# Fitting a helical minibinder to ribosomal protein bL21

A loop proline offers its nonpolar ring at one side of this site on bL21, a large ribosomal subunit protein from Chloroflexota. Nearby strands present a mix of hydrophobic and polar side chains to a 74-residue minibinder.

Target sequence: MKKDLYAIIETGGKQYKVSPGDKVEVDFLNVGNGKDVELEKVLFIADSGDQIIGKPVVEKAKVTATCLEESKGEKVIVFKYKNKVRYRRKKGHRQLFSKLEIRDIIKPDGKAMSKPKKAKATAGGNS

Starting binder: SLEDRLFDAVIEYTKLIRQYEQIEKLLKKLPGKGKGKEAKKLEKALKELAPQIKRNREEMNKLIEEIEKEEKNG

The binder's first helix sets Phe7 and Val10 against target Ile8 and its neighbours, then passes the proline, Pro56. The second helix covers target Phe44, Gln51 and Ile53. All structures and effects on binding here come from computation, not experiment. Substitutions are always in the binder, and each candidate is compared with the current lead, initially the starting design.

## The loop around target Pro56

What happens on changing threonine 14 to valine, isoleucine 17 to phenylalanine and glutamate 21 to leucine? Predicted binding is reduced. Val14 keeps target Leu43 and Pro56, Phe17 adds target Lys55, and Leu21 settles against the proline. These contacts do not explain the loss, and the candidate is dropped.

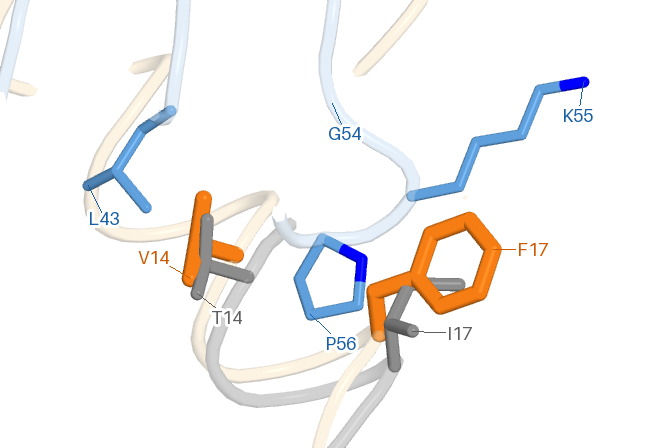
Isoleucine 17 to phenylalanine and threonine 14 to valine near target Leu43, Lys55 and Pro56, with old side chains gray, new ones orange and target residues blue. Throughout, dashed lines are the polar contacts of just the one model drawn; the discussion ignores those that don't recur across predictions.

How does threonine 14 to tyrosine fare? It is predicted to be strongly deleterious. Threonine fits against target Leu43 and Pro56, whereas the variant cannot be placed reliably, perhaps because the ring needs too much room.

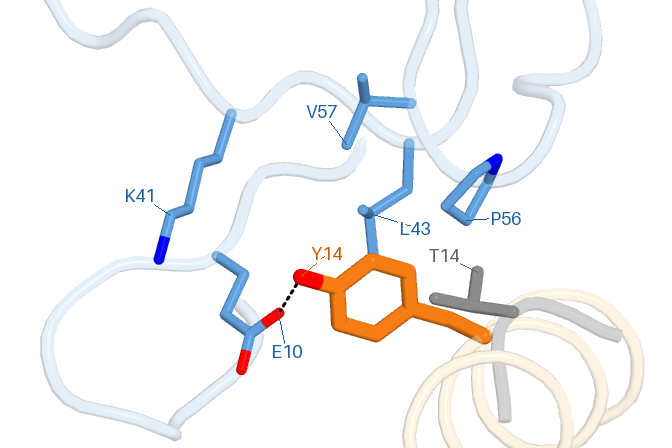
Threonine 14 to tyrosine near target Glu10, Lys41, Leu43 and Pro56.

What follows from glutamate 3 to histidine, isoleucine 17 to tryptophan and leucine 46 to tyrosine? Computed binding goes up, making this the current lead. Trp17 spans target Lys55 and Pro56, where isoleucine met only the proline, and binder Glu21 now leans on that proline too. His3 only grazes the target, and Tyr46 makes no lasting contact. The broad indole is a plausible contributor, but it is not tested alone, and phenylalanine reached the same residues in a losing candidate.

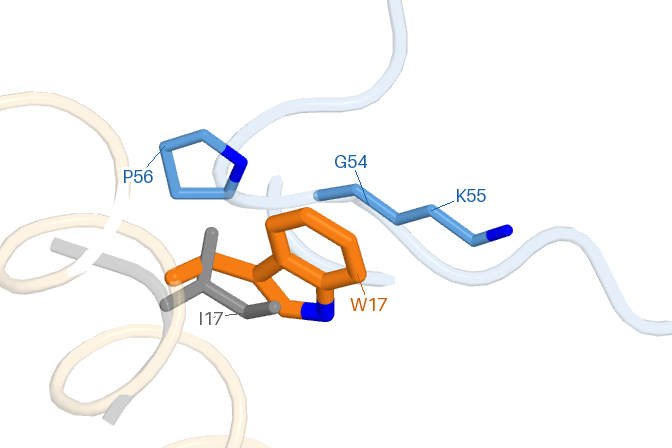
Isoleucine 17 to tryptophan beside target Gly54, Lys55 and Pro56.

What does tyrosine 13 to asparagine do? This candidate is predicted to bind more tightly and becomes the current lead. Tyrosine's contact with target Ile53 gives way to a hydrogen bond with the backbone of target Gly54, suggesting that a short amide suits the loop's available backbone. Elsewhere, binder Phe7 gains target Tyr16, while binder Thr14 loses target Pro56.

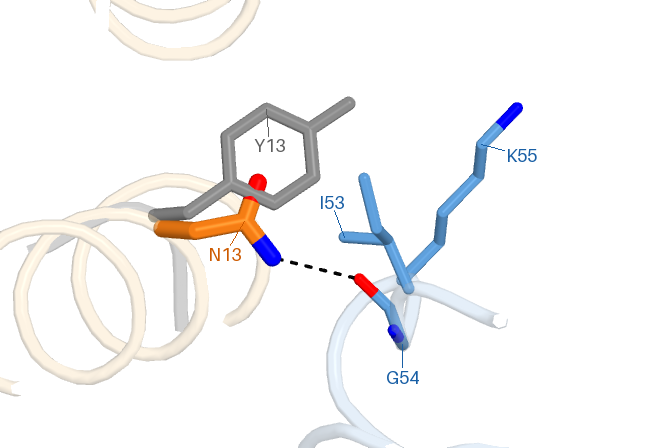
Tyrosine 13 to asparagine beside target Ile53, Gly54 and Lys55.

## The strand surface and its margins

What comes of isoleucine 11 to valine, arginine 18 to glycine, isoleucine 64 to valine and glutamate 71 to glutamine? Computed binding goes down sharply. Both valines keep their partners, and Gln71 removes a like charge near target Asp4. Gly18, however, loses the salt bridge to target Glu10, and positions 18 and 21 both loosen from target Pro56. Those losses and glycine's poor helix propensity are likely contributors.

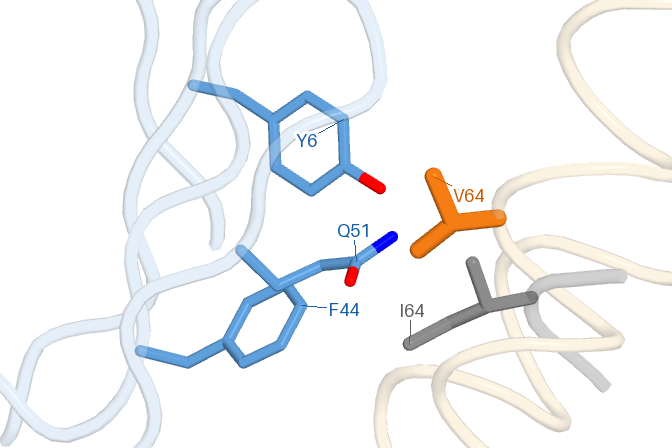
Isoleucine 64 to valine near target Tyr6, Phe44 and Gln51.

And isoleucine 11 to valine alone? Predicted binding is essentially unchanged, so Ile11 stays. Either side chain rests against target Gln15, which points to the other substitutions as the source of the previous loss.

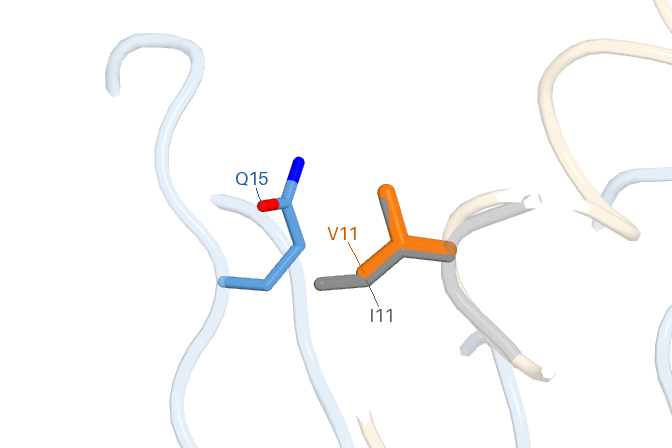
Isoleucine 11 to valine beside target Gln15.

How do leucine 6 to glutamate, valine 10 to leucine, glutamate 21 to aspartate and glutamate 68 to lysine combine? The candidate is predicted to bind much more weakly. Glu6 trades target Phe44 for a hydrogen bond to target Tyr6, Leu10 loses target Leu43, and Asp21 scarcely reaches the loop. Lys68 gains contact with target Gly49, but the new interactions apparently cannot replace the lost nonpolar ones.

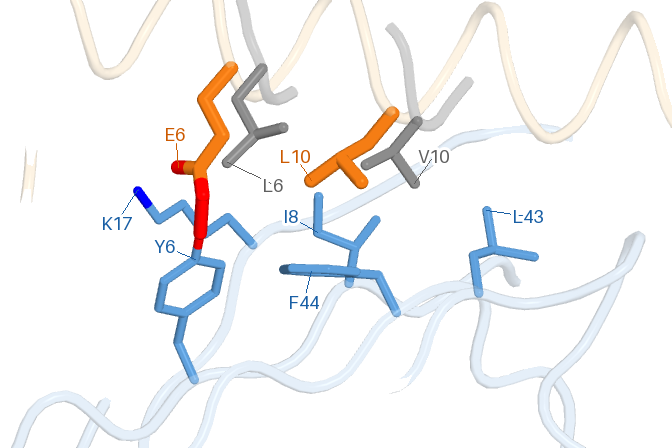
Valine 10 to leucine and leucine 6 to glutamate near target Tyr6, Ile8, Leu43 and Phe44.

What is the effect of lysine 54 to glutamate? The charge reversal is predicted to be neutral and is not kept. Neither side chain engages the target consistently.

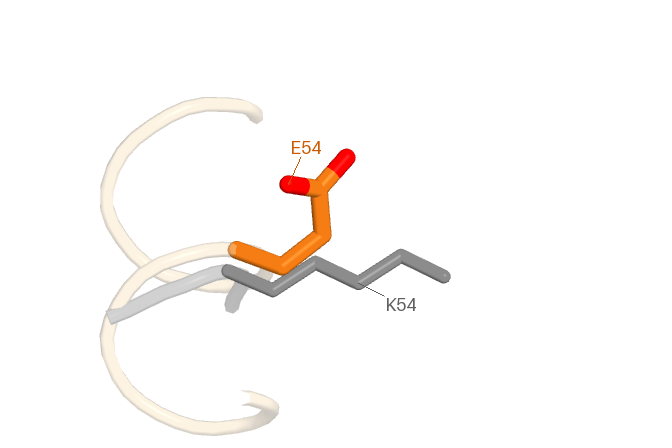
Lysine 54 to glutamate, with no target residue close enough to draw.

What about isoleucine 11 to phenylalanine, asparagine 13 to leucine and arginine 57 to glutamine? Predicted binding is greatly reduced, and no dependable bound arrangement emerges. The original residues meet target Gln15, Gly54 and Ile53, respectively. Leucine's side chain cannot form asparagine's hydrogen bond, though any of the three changes could contribute.

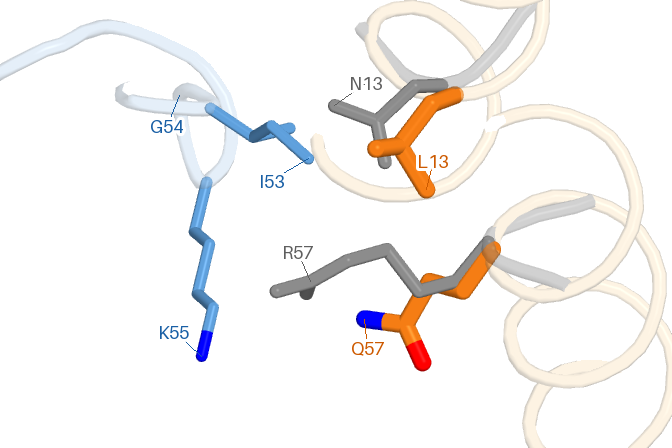
Arginine 57 to glutamine and asparagine 13 to leucine, overlaid on the earlier design's pose near target Ile53, Gly54 and Lys55.

How does glutamate 68 to aspartate compare? Computed binding holds about level, and Glu68 stays. Glancing contacts with target Gly49 and Gln51 give way to a like charge near target Asp4, apparently at little cost on this margin.

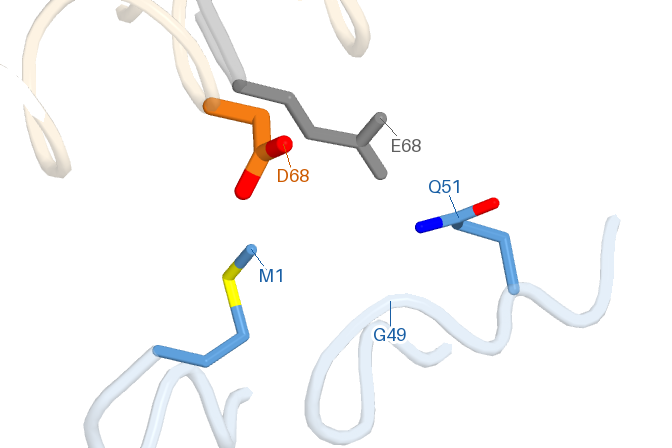
Glutamate 68 to aspartate near target Met1, Gly49 and Gln51.

What results from valine 10 to tyrosine, glutamate 21 to isoleucine and arginine 57 to isoleucine? The set is predicted to be highly deleterious, leaving the binder's placement uncertain. Val10 nestles among target Ile8, Leu43 and Phe44, where tyrosine may be too bulky. The other two substitutions could also disturb contacts with target Pro56 and Ile53.

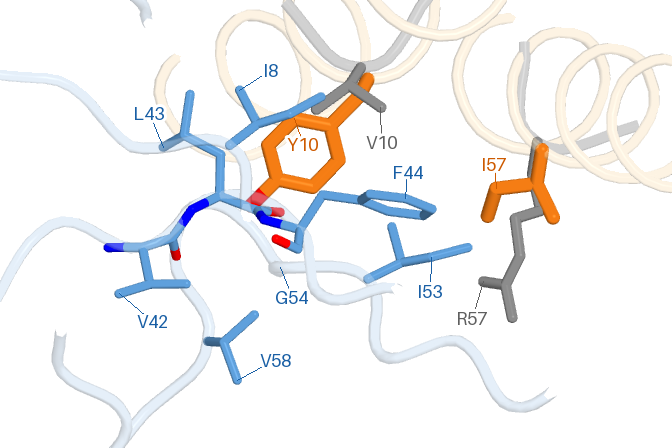
Valine 10 to tyrosine and arginine 57 to isoleucine, overlaid on the earlier design's pose near target Ile8, Leu43, Phe44 and Ile53.

## Across both binder helices

What happens with glutamate 21 to tyrosine, glutamate 43 to arginine, lysine 47 to asparagine and proline 51 to aspartate? Predicted binding is improved, and all four enter the current lead. Tyr21 keeps the contact with target Pro56, now with an aromatic face, generally a good partner for proline. The other three positions have no persistent target contact, although removing a proline may steady the second helix. The credit cannot be apportioned.

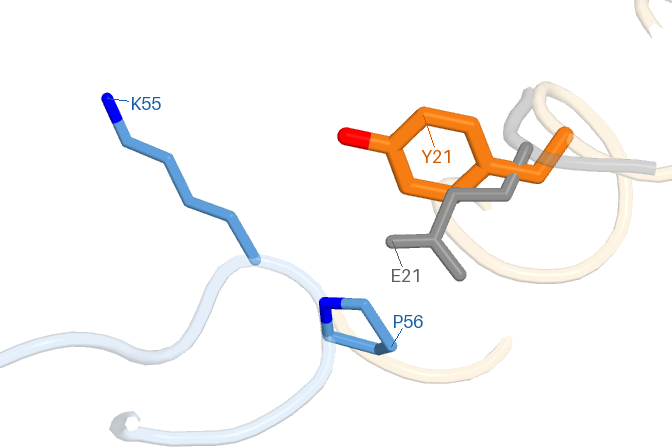
Glutamate 21 to tyrosine beside target Lys55 and Pro56.

How do valine 10 to alanine, isoleucine 11 to methionine, isoleucine 64 to tyrosine and glutamate 68 to serine fare? Computed binding goes down steeply. Tyr64 and Ser68 form hydrogen bonds to the target's Asp50 backbone and Lys3, respectively, and Met11 adds target Ile8. Yet Ala10 loses target Ile8 and Leu43, and Tyr64 leaves target Phe44. Added contacts at the rim seem a poor exchange for a well-filled centre.

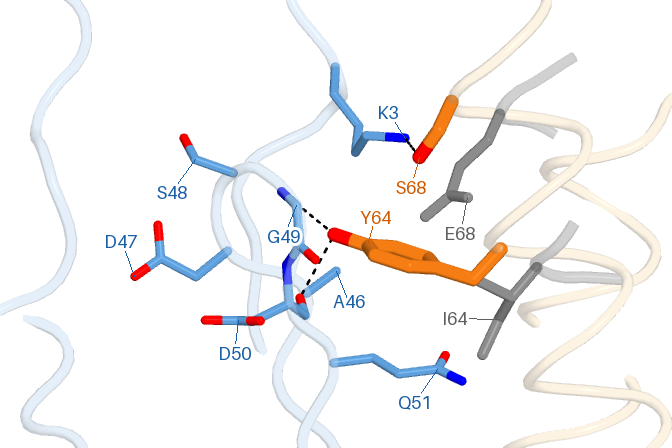
Isoleucine 64 to tyrosine and glutamate 68 to serine near target Lys3, Ala46, Gly49, Asp50 and Gln51.

What does asparagine 13 to proline do? It is predicted to be severely deleterious, and the complex cannot be modelled with confidence. Proline lacks the amide that bonds to target Gly54 and probably distorts the first helix as well.

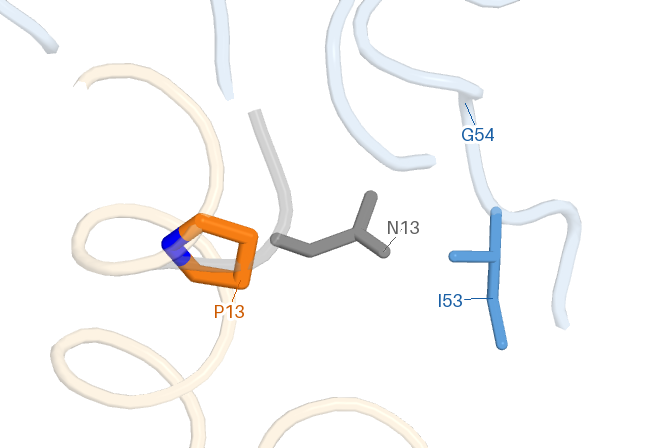
Asparagine 13 to proline beside target Ile53 and Gly54.

And arginine 55 to alanine? Predicted binding is about the same, so Arg55 remains. This binder position has no regular partner on the target before or after.

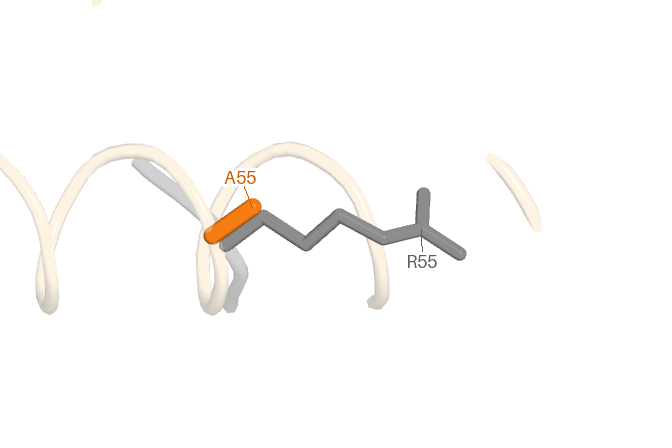
Arginine 55 to alanine, with no target residue near enough to show.

What follows from isoleucine 11 to phenylalanine, isoleucine 64 to valine and glutamate 71 to aspartate? The candidate is predicted to bind far more weakly. Phe11 still meets target Gln15 and Asp71 remains near target Asp4, but Val64 loses target Phe44. Gains elsewhere include a hydrogen bond from binder Tyr21 to the target's Lys55 backbone. Thinner hydrophobic cover may matter, but Val64 retained that contact in an earlier candidate, so the explanation is incomplete.

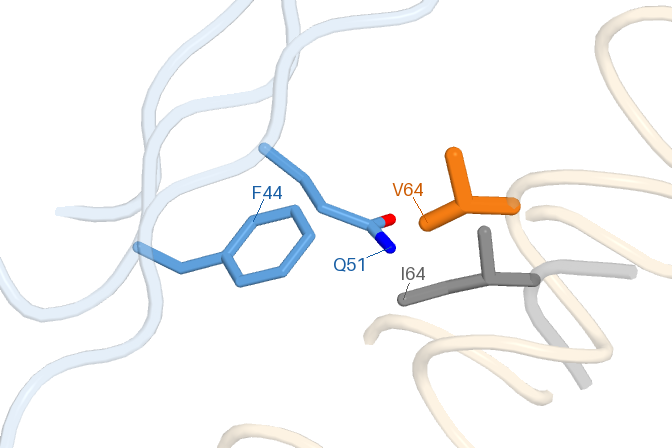
Isoleucine 64 to valine beside target Phe44 and Gln51.

What comes of isoleucine 11 to methionine, asparagine 13 to serine, arginine 57 to tyrosine and asparagine 61 to alanine? Predicted binding is much reduced. Met11 and Tyr57 retain target Gln15 and Ile53, and position 61 remains without a lasting contact. Ser13 only brushes target Gly54, so the missing hydrogen bond is a reasonable suspect, though it is not isolated.

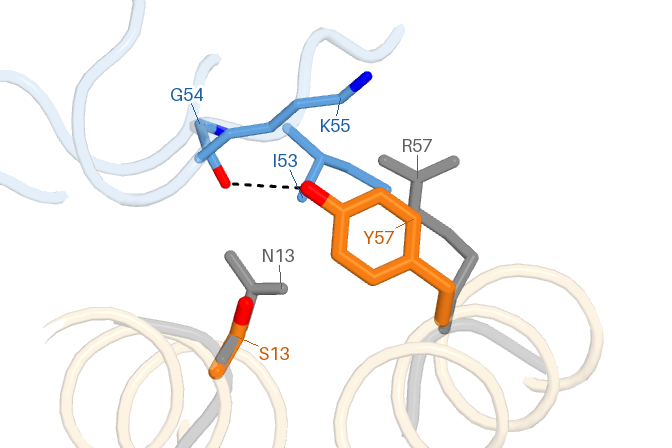
Arginine 57 to tyrosine and asparagine 13 to serine near target Ile53, Gly54 and Lys55.

How do threonine 14 to isoleucine, arginine 18 to lysine, methionine 60 to glutamine and glutamate 71 to arginine combine? Computed binding goes down a long way. Gln60 still meets target Ile53, Arg71 removes the like charge near target Asp4, and Lys18 preserves the salt bridge to target Glu10. Target Pro56 gains binder Ile14 but loses positions 18 and 21, while binder Phe7 loses target Lys17. Arginine may supply useful packing as well as charge, but four simultaneous changes leave that open.

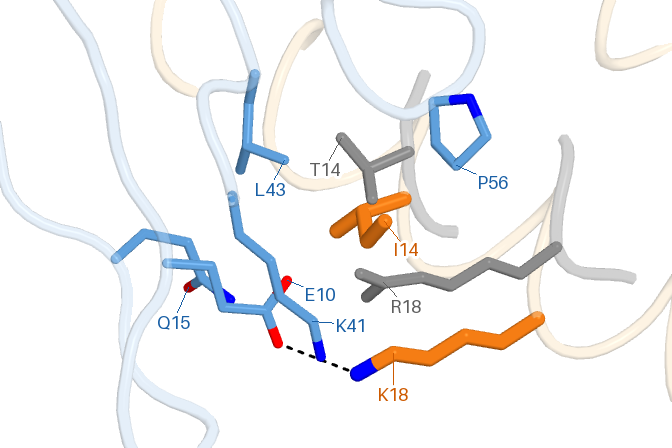
Threonine 14 to isoleucine and arginine 18 to lysine near target Glu10, Leu43 and Pro56.

## The whole interface

The best design is the candidate that introduces Tyr21, and it is predicted to bind far more tightly than the start. It carries His3, Asn13, Trp17, Tyr21, Arg43, Tyr46, Asn47 and Asp51.

Final binder: SLHDRLFDAVIENTKLWRQYYQIEKLLKKLPGKGKGKEAKKLRKAYNELADQIKRNREEMNKLIEEIEKEEKNG

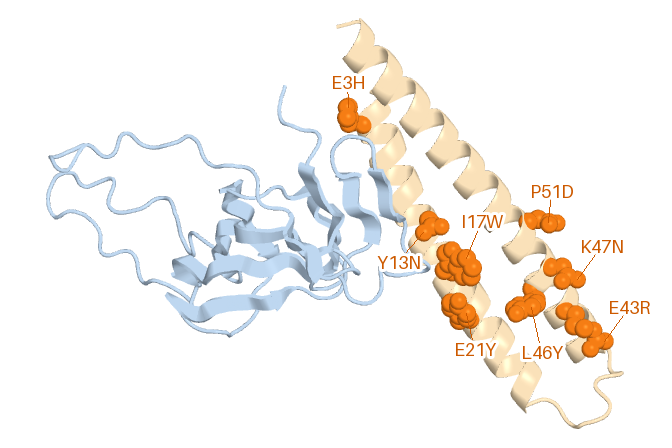
The final complex, with the target pale blue, the binder pale orange and side chains that differ from the start as orange spheres.

At the target's loop, the predictions favor asparagine at binder position 13, bonded to the backbone of target Gly54. This is the only gain traced to a single substitution. They also favor aromatic Trp17 and Tyr21 around target Pro56, and Arg18 reaching both that proline and target Glu10, although this evidence comes from combined changes.

Over the strands, the favored binder keeps hydrophobic Leu6, Phe7, Val10 and Ile64 on the target patch of Ile8, Leu43 and Phe44, with compact Thr14 alongside. Binder Arg57 and Met60 cover target Ile53, and position 11 accepts isoleucine or valine. The single changes at binder positions 54, 55 and 68 make little difference.

The predictions disfavor tyrosine at 14 and proline at 13, along with combinations that resize Val10 or replace Asn13, Arg18 or Ile64, even when new contacts appear elsewhere.